# A minibinder on the helical face of a periplasmic heavy metal sensor

The binder covers a largely helical surface of a periplasmic heavy metal sensor from Salinimicrobium catena, where a strip of hydrophobic side chains runs between charged ones. The binder has 82 residues and meets this surface with its second and third helices and the loop between them. Every structure and binding outcome here is a computational estimate, and none has been measured.

Target sequence: MKPTKKLKLIFFTLFTLFTGSMAFSQAVGQPEPTRDLEMQVGREVARWEDELSLRAKQAALMERKYIEFALKREEVLKTDIPQETKIKQLVALKLQETRDMRDILTGPQYERYLELLEAEADE

Starting binder: DENRRRREKKRKSIQKLLDIVREELKEIRGEDGDEEIINKILEILLEVVKEIVEVKSDEFDEKEIRILIKIIFKIIYRFFKQ

Predicted complex (target, then binder):
């Protein structure tokens, strides 16, 4: 009877899984995106890549930011808080998102980005 | 004191811009009976944006603010229409 062998294997397996899980959680500091959200953001960024002639690094940075803000917006919308507070938080998130896009995009790309956003809002 | 005067001038300039945006957004028509909801959302949005922009007003110009307000209004309007 060798219970120490089984205990070592179980401990090693649990330690490996626990360590991997913590690394994922710490990397983002927010819930994991669903596959549907990742695919939706990917399609949206592909449209921006085409419209703005994004370089590969810009597209990757934009995708990361769009996922981040999509998760933050989902959290605000599902939280049981007053409507005025939701509006304040959604506005703040949109301003932060726009500032981050300004940092990723060139001046001409950013101007085009704003024009396209305005056209969508006017529809 | 000088900071207070500077913020007051920016606040008045932003308020004038928000009044222009209010007029532009009145042309966005929803279904019959939506006018009261639209006005309520617009007032809340404009007040909230004014407060946030006054703290960070140097980072966005008037064109950016105008466009962002329109985008955010449409998102919130769809949220409340559900």
């Amino acid at each position: 009877m060798k219970p120490t062998k089984k205990l070592k294997l179980i401990f090693f397996t649990l330690f490996t899984l626990f360590t991997g899980s913590m690394a994922f959680s710490q990397a983002v500091g927010q819930p994991e995106p669903t596959r549907d959200l990742e695919m939706q953001v990917g399609r949206e960024v592909a449209r921006w890549e085409d419209e703005l002639s994004l370089r590969a690094k810009q597209a990757a940075l934009m995708e990361r930011k769009y996922i981040e803000f999509a998760l933050k917006r989902e959290e605000v919308l599902k939280t049981d808080i007053p409507q005025e507070t939701k509006i304040k938080q959604l506005v703040a998130l949109k301003l932060q998102e726009t500032r981050d896009m300004r940092d990723i995009l060139t001046g001409p790309q950013y101007e085009r980005y704003l024009e396209l956003l305005e056209a969508e809002a006017d529809e | 004191d000088e900071n207070r005067r500077r913020r007051e001038k920016k606040r008045k300039s932003i308020q004038k811009l928000l009044d222009i945006v209010r007029e532009e957004l009145k042309e966005i028509r929803g279904e019959d009976g939506d006018e009261e909801i639209i006005n309520k959302i617009l007032e809340i949005l404009l007040e909230v944006v004014k407060e946030i922009v006054e703290v960070k007003s140097d980072e966005f110009d008037e064109k950016e603010i105008r466009i962002l307000i329109k985008i955010i209004f449409k998102i919130i309007y769809r949220f409340f229409k559900q």

At the outset, binder Ile44, Val48, Ile52, Phe60, Leu68, Ile72 and Ile76 cover the strip formed by target Ile87, Val91, Leu95 and Thr98. Binder Glu59 and Glu64 pair with target Arg99 and Arg102, while binder Lys63, Arg66 and Lys70 face target Glu111, Glu118 and Asp122. Each trial makes one or more swaps in the current lead, initially this starting binder, and is judged against it.

## The two ends of the hydrophobic strip

In trial 1, with leucine in place of Phe80, the complex is predicted to be about equally stable. The phenylalanine rests on target Gln83 and Ile87, and leucine keeps only the Ile87 contact. The ring seems dispensable, but the swap offers no gain and is not kept.

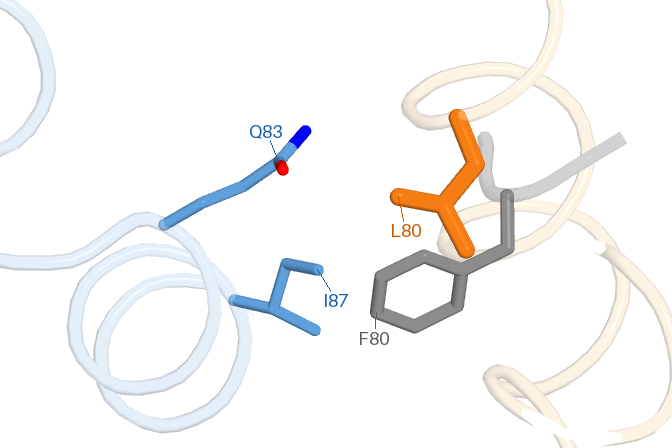
Leucine in place of Phe80 beside target Gln83 and Ile87, with the old side chain gray, the new one orange and target residues blue. Dashes in these pictures mark polar contacts in a single prediction; the text follows the consensus of the predictions, so the two can differ.

Trial 2 puts valine in place of Phe60, and the predicted effect on binding is detrimental. From the loop, the phenylalanine lies against target Leu95 and Thr98. Valine may be too short to do the same, though the variant cannot be placed on the target reliably enough to tell. Phe60 stays.

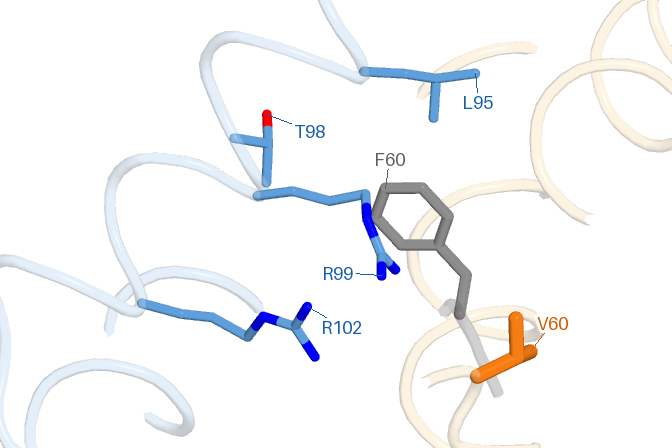
Valine in place of Phe60, with target Leu95, Thr98, Arg99 and Arg102.

Trial 3 changes the binder by putting leucine in place of Lys56, and the prediction is enhanced binding. The lysine, on helix 2, holds its positive charge close to target Arg99, whereas leucine packs against target Leu95. The binder shifts, bringing its Ile71 onto target Lys94 and its Phe79 onto target Gln83 and Lys86. Relief of repulsion and added hydrophobic contact probably both help. This becomes the current lead.

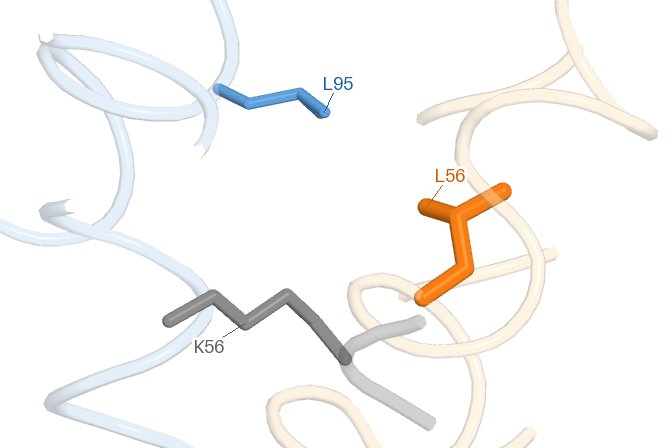
Leucine in place of Lys56 near target Leu95, with the old binder laid onto the new pose.

The mutant in trial 4 has serine in place of Ile76, and its predicted binding is diminished. The isoleucine on helix 3 sits against target Ile87, which the small, polar serine only grazes. Binder Val48 gains a contact with target Lys88, but binder Ile75 and Phe79 lose theirs with target Lys94 and Leu90. Hydrophobic bulk appears to matter here, and Ile76 is retained.

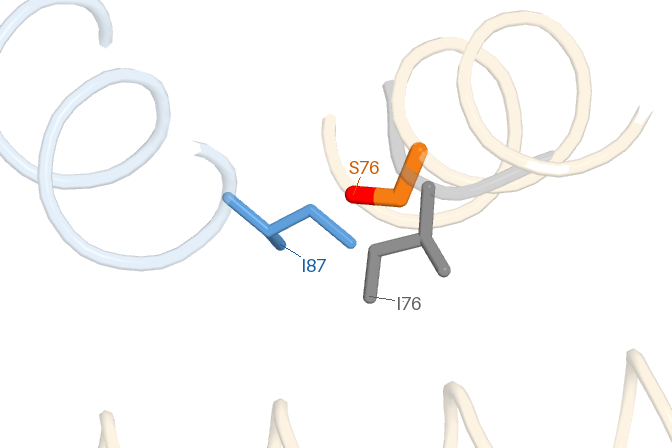
Serine in place of Ile76, opposite target Ile87.

## Around target Glu84 and Lys88, and along helix 3

Following trial 5's swap, arginine in place of Glu51, the modelled complex is less stable. The glutamate lies along target Lys88 and forms a salt bridge with it. Arginine finds no lasting partner and the binder shifts, as one might expect when an attraction becomes a repulsion. The swap is dropped.

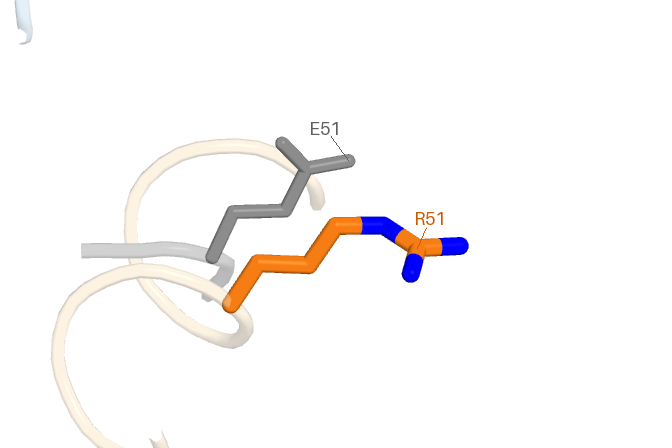
Arginine in place of Glu51, with the old binder laid onto the new pose and no target residue near enough to draw.

Trial 6 combines aspartate in place of Glu47, isoleucine in place of Glu59 and glutamine in place of Leu68, and the computed effect is strongly detrimental. Position 47 loses its faint contact with target Lys88. Ile59 keeps the backbone hydrogen bond to target Arg102 and rests on target Arg99, but removes an acid from between two arginines. Gln68 still touches target Leu95 and Thr98, adding a hydrogen bond to the latter, yet brings a polar amide into the strip. The blame cannot be divided, and none is kept.

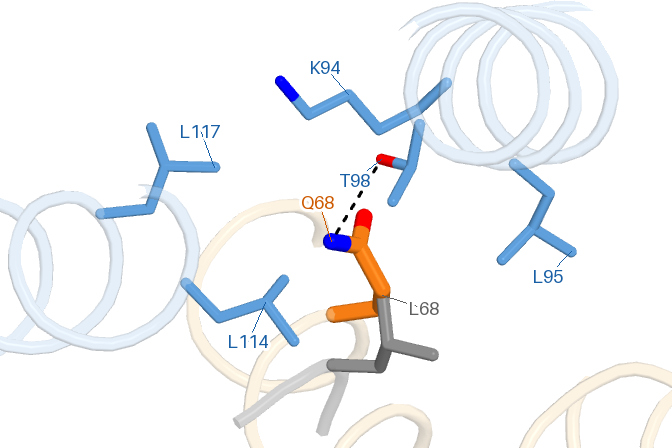
Glutamine in place of Leu68, among target Lys94, Leu95, Thr98, Leu114 and Leu117.

In trial 7 the binder takes arginine in place of Glu47, and enhanced binding is predicted. The glutamate only brushes target Lys88, while arginine forms a salt bridge with target Glu84, and binder Ile75 gains a contact with target Leu90. Positions 47 and 51 are one turn apart but seem to want opposite charges because they reach different partners. This is now the current lead.

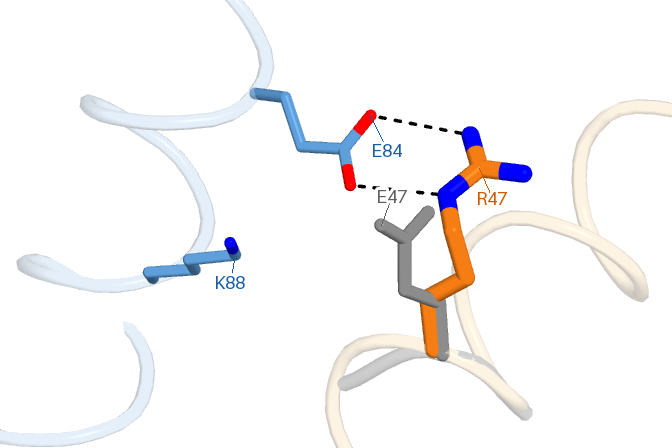
Arginine in place of Glu47, with target Glu84 and Lys88.

Trial 8's mutant carries leucine in place of Glu64, valine in place of Ile67 and tyrosine in place of Phe79, and predicted binding is greatly diminished. In the current lead, Glu64 bridges to target Arg102 and hydrogen-bonds to target Tyr110, neither of which a leucine side chain can do. Ile67 covers target Leu114 and Glu118, and Phe79 lies among target Gln83, Lys86, Ile87 and Leu90. The variant has no dependable placement, so the cause stays open, and all three are discarded.

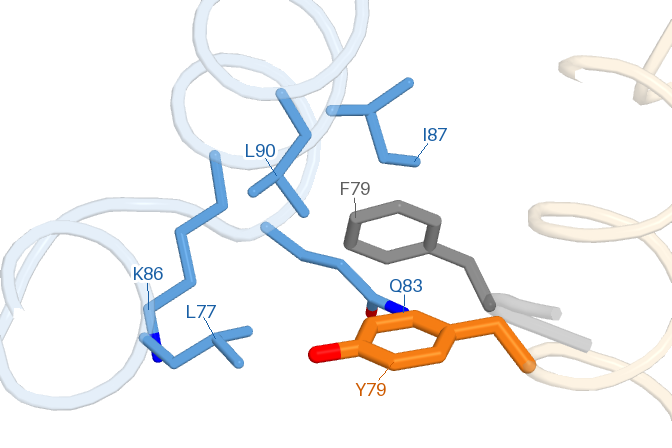
Tyrosine in place of Phe79, with target Leu77, Gln83, Lys86, Ile87 and Leu90.

## Beside target Ile87 and Val91

With leucine in place of Val48 in trial 9, the complex is predicted to be far less stable. Valine on helix 2 meets target Val91, and leucine touches both Val91 and target Lys88. The contacts alone do not explain the loss, though the larger side chain may crowd a close fit. Val48 remains.

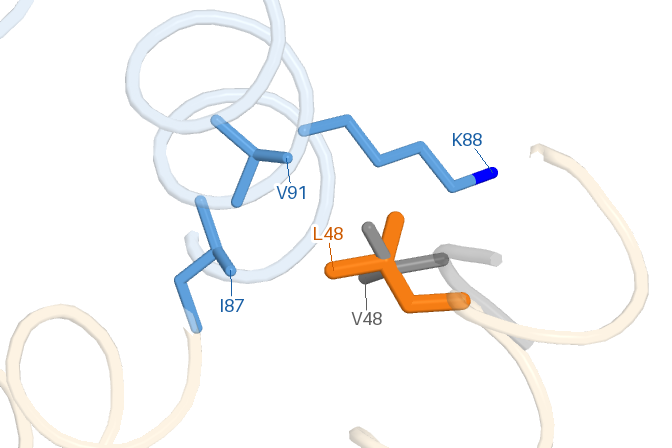
Leucine in place of Val48, facing target Ile87, Lys88 and Val91.

Trial 10 puts leucine in place of Phe80 again, now in the current lead, and the predicted effect is neutral. Either side chain just skims target Gln83, which suggests a peripheral position. Elsewhere, binder Phe79 gains target Leu77, while binder Lys74 and Ile75 lose contacts with target Ala121 and Leu90. The swap is not adopted.

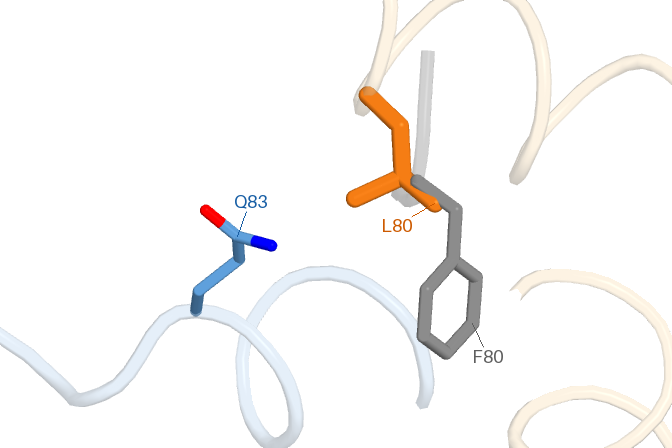
Leucine in place of Phe80, next to target Gln83.

Trial 11 gives the binder leucine in place of Ile72, with no net effect on computed binding. Isoleucine touches target Val91, and leucine also reaches target Lys94. Other gains, including a hydrogen bond from binder Lys40 to target Gln83, come with lost packing at binder Glu51 and Ile75. Either isomer seems to fit, and the current lead is unchanged.

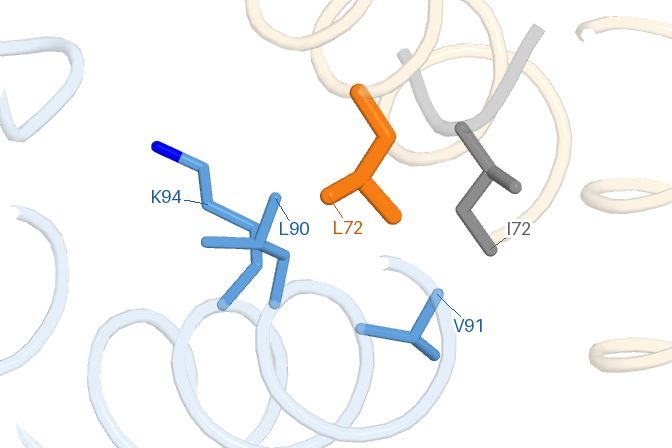
Leucine in place of Ile72, with target Leu90, Val91 and Lys94.

## Near target Phe11, Leu95 and Thr98

The mutant in trial 12 has leucine in place of Glu54, and predicted binding is preserved. Neither residue holds a contact with the target, so the added hydrophobicity presumably has nothing to work on. Binder Lys74 loses its hydrogen bonds to the target backbone at no evident cost. Glu54 stays.

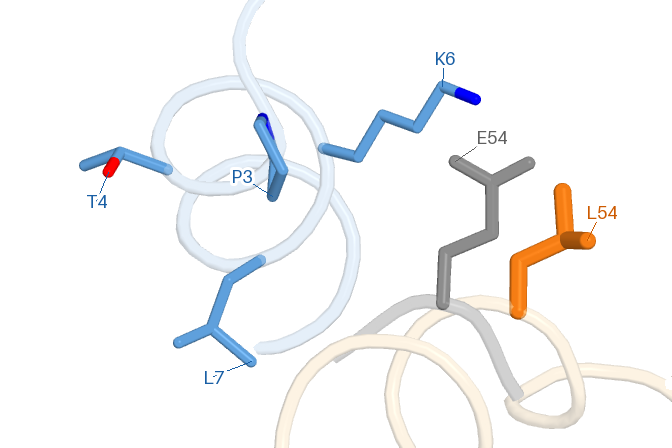
Leucine in place of Glu54, with target Pro3, Thr4, Lys6 and Leu7.

Following trial 13's swap, lysine in place of Leu68, the modelled complex is much less stable. Lysine still lies against target Leu95 and Thr98, but carries a charge into the hydrophobic strip. Despite a few gains elsewhere, binder Phe60 loses target Leu95 and binder Glu59 loses its backbone hydrogen bond to target Arg102. Burying a polar group is the likely cost, which would also fit the glutamine of trial 6. Leu68 is retained.

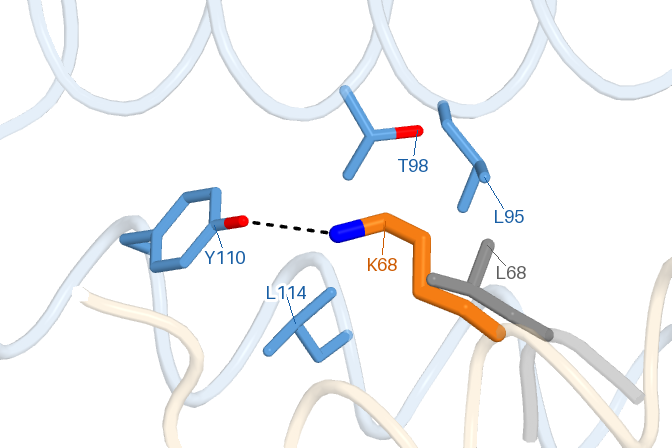
Lysine in place of Leu68 among target Leu95, Thr98, Tyr110 and Leu114, with the old binder laid onto the new pose.

Trial 14 brings together tryptophan in place of Val55, leucine in place of Phe60 and alanine in place of Lys70, and the predicted effect is severely detrimental. In the current lead, Val55 touches target Phe11, Phe60 covers target Leu95 and Thr98, and Lys70 pairs with target Glu118 and Asp122. Crowding, lost packing and lost charge could each contribute, but the variant's position is too uncertain to say. None goes forward.

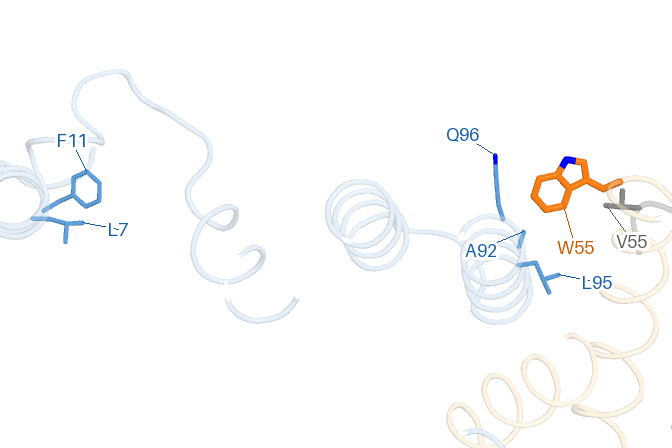
Tryptophan in place of Val55, with target Leu7, Phe11, Ala92, Leu95 and Gln96.

In trial 15 the binder receives methionine in place of Val55, and impaired binding is predicted. The valine's contact with target Phe11 disappears, and methionine settles on nothing else. A compact side chain may suit this spot on helix 2 best, which is consistent with the tryptophan variant. The valine stays.

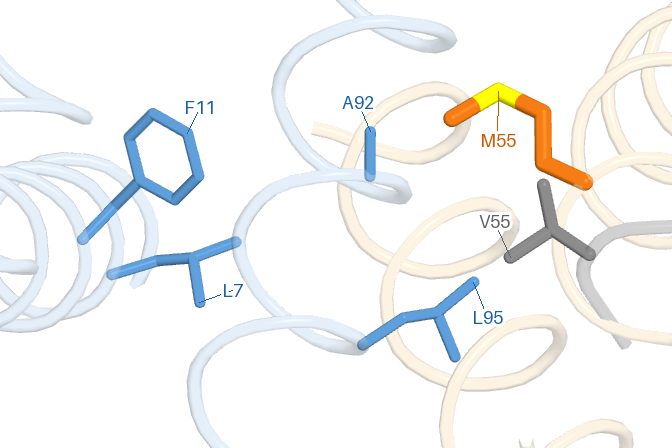
Methionine in place of Val55, with target Leu7, Phe11, Ala92 and Leu95.

## The acidic rim and the middle of helix 3

Trial 16's mutant has leucine in place of Arg47, alanine in place of Glu54 and alanine in place of Lys63, and computed binding is sharply diminished. The salt bridge from position 47 to target Glu84 dwindles to a glancing touch, and those from position 63 to target Glu111 and Glu115 vanish. Position 54 is unengaged either way. The lost charge pairs are the likely cause, though their shares are unknown, and the set is rejected.

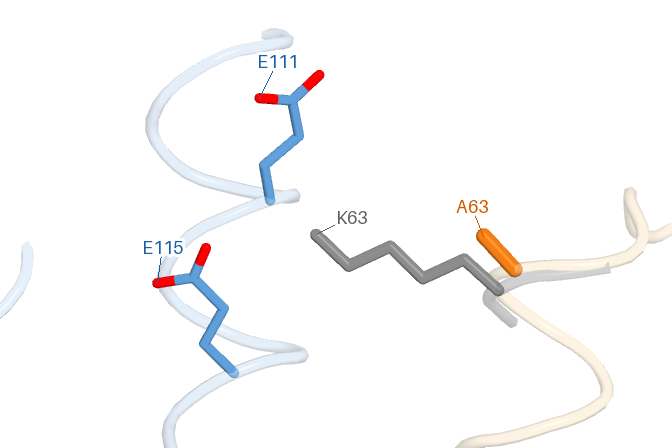
Alanine in place of Lys63, opposite target Glu111 and Glu115.

With phenylalanine in place of Lys74 in trial 17, the complex is predicted to be less stable. The lysine rests on target Ala121 and hydrogen-bonds to the backbone of target Ala121 and Glu123, while the ring makes no lasting contact. Those bonds also lapse in trials 10 and 12 without a penalty, so losing the positive charge near the target's acidic end may matter more. Lys74 is kept.

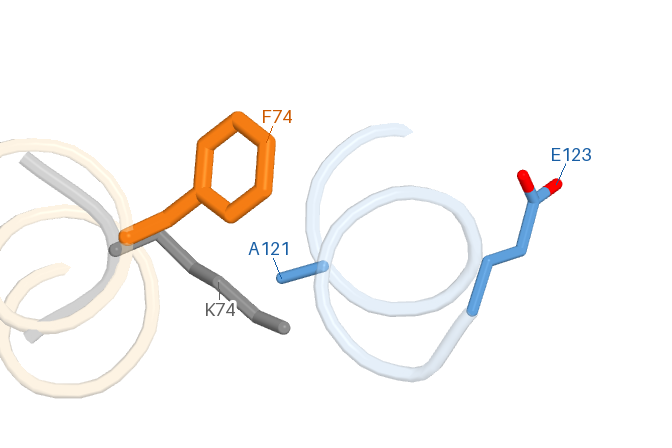
Phenylalanine in place of Lys74, with target Ala121 and Glu123.

Trial 18 combines valine in place of Ile71, leucine in place of Ile72 and methionine in place of Ile75, and the predicted effect is favorable. Val71 keeps target Lys94 and Leu117, Met75 keeps target Leu90, Val91 and Lys94, and Leu72 adds Lys94 to its Val91 contact. Binder Ile44 and Val48 gain packing and binder Glu59 bridges to target Arg102, while binder Glu51 and Leu68 each lose a packing contact. Leu72 alone is neutral in trial 11, so the gain presumably involves one or both of the other swaps, perhaps through a better joint fit. All three are carried forward.

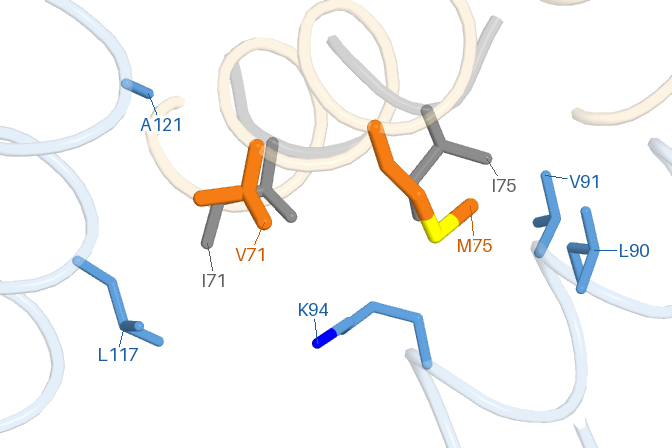
Methionine in place of Ile75 and valine in place of Ile71, with target Leu90, Val91, Lys94, Leu117 and Ala121.

## The assembled interface

The design from trial 18 is the best overall. It differs from the start by Arg47, Leu56, Val71, Leu72 and Met75, and is predicted to bind far better, with a confidently modelled interface.

Final binder: DENRRRREKKRKSIQKLLDIVREELKEIRGEDGDEEIINKILEILLRVVKEIVEVLSDEFDEKEIRILIKVLFKMIYRFFKQ

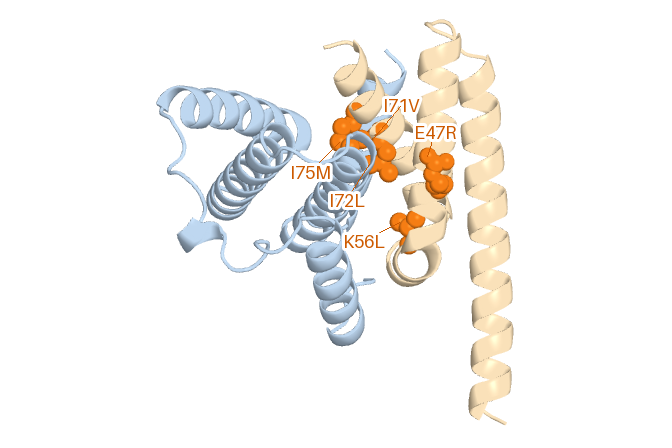
The whole final complex, with the target pale blue, the binder pale orange and side chains that differ from the start as orange spheres.

The predictions favor a closely fitted hydrophobic center. That means leucine at binder position 56 against target Leu95, phenylalanine at 60, leucine at 68 and isoleucine at 76, with compact valines at 48 and 55. Val71, Leu72 and Met75 are favored as a set over the target surface around Val91 and Lys94. Positions 54 and 80 tolerate leucine without benefit.

Around that center, they favor charges matched to their target partners: binder Arg47 for Glu84, binder Glu51 for Lys88, and binder Lys74 near the acidic end. Binder Glu59 and Glu64 facing the target's arginines, and binder Lys63 and Lys70 facing its acids, also look worth keeping, though they are changed only in combinations. The models argue against positive charge at binder positions 51 and 56, polar side chains at 68 and 76, a small residue at 60, and extra bulk at 48 or 55.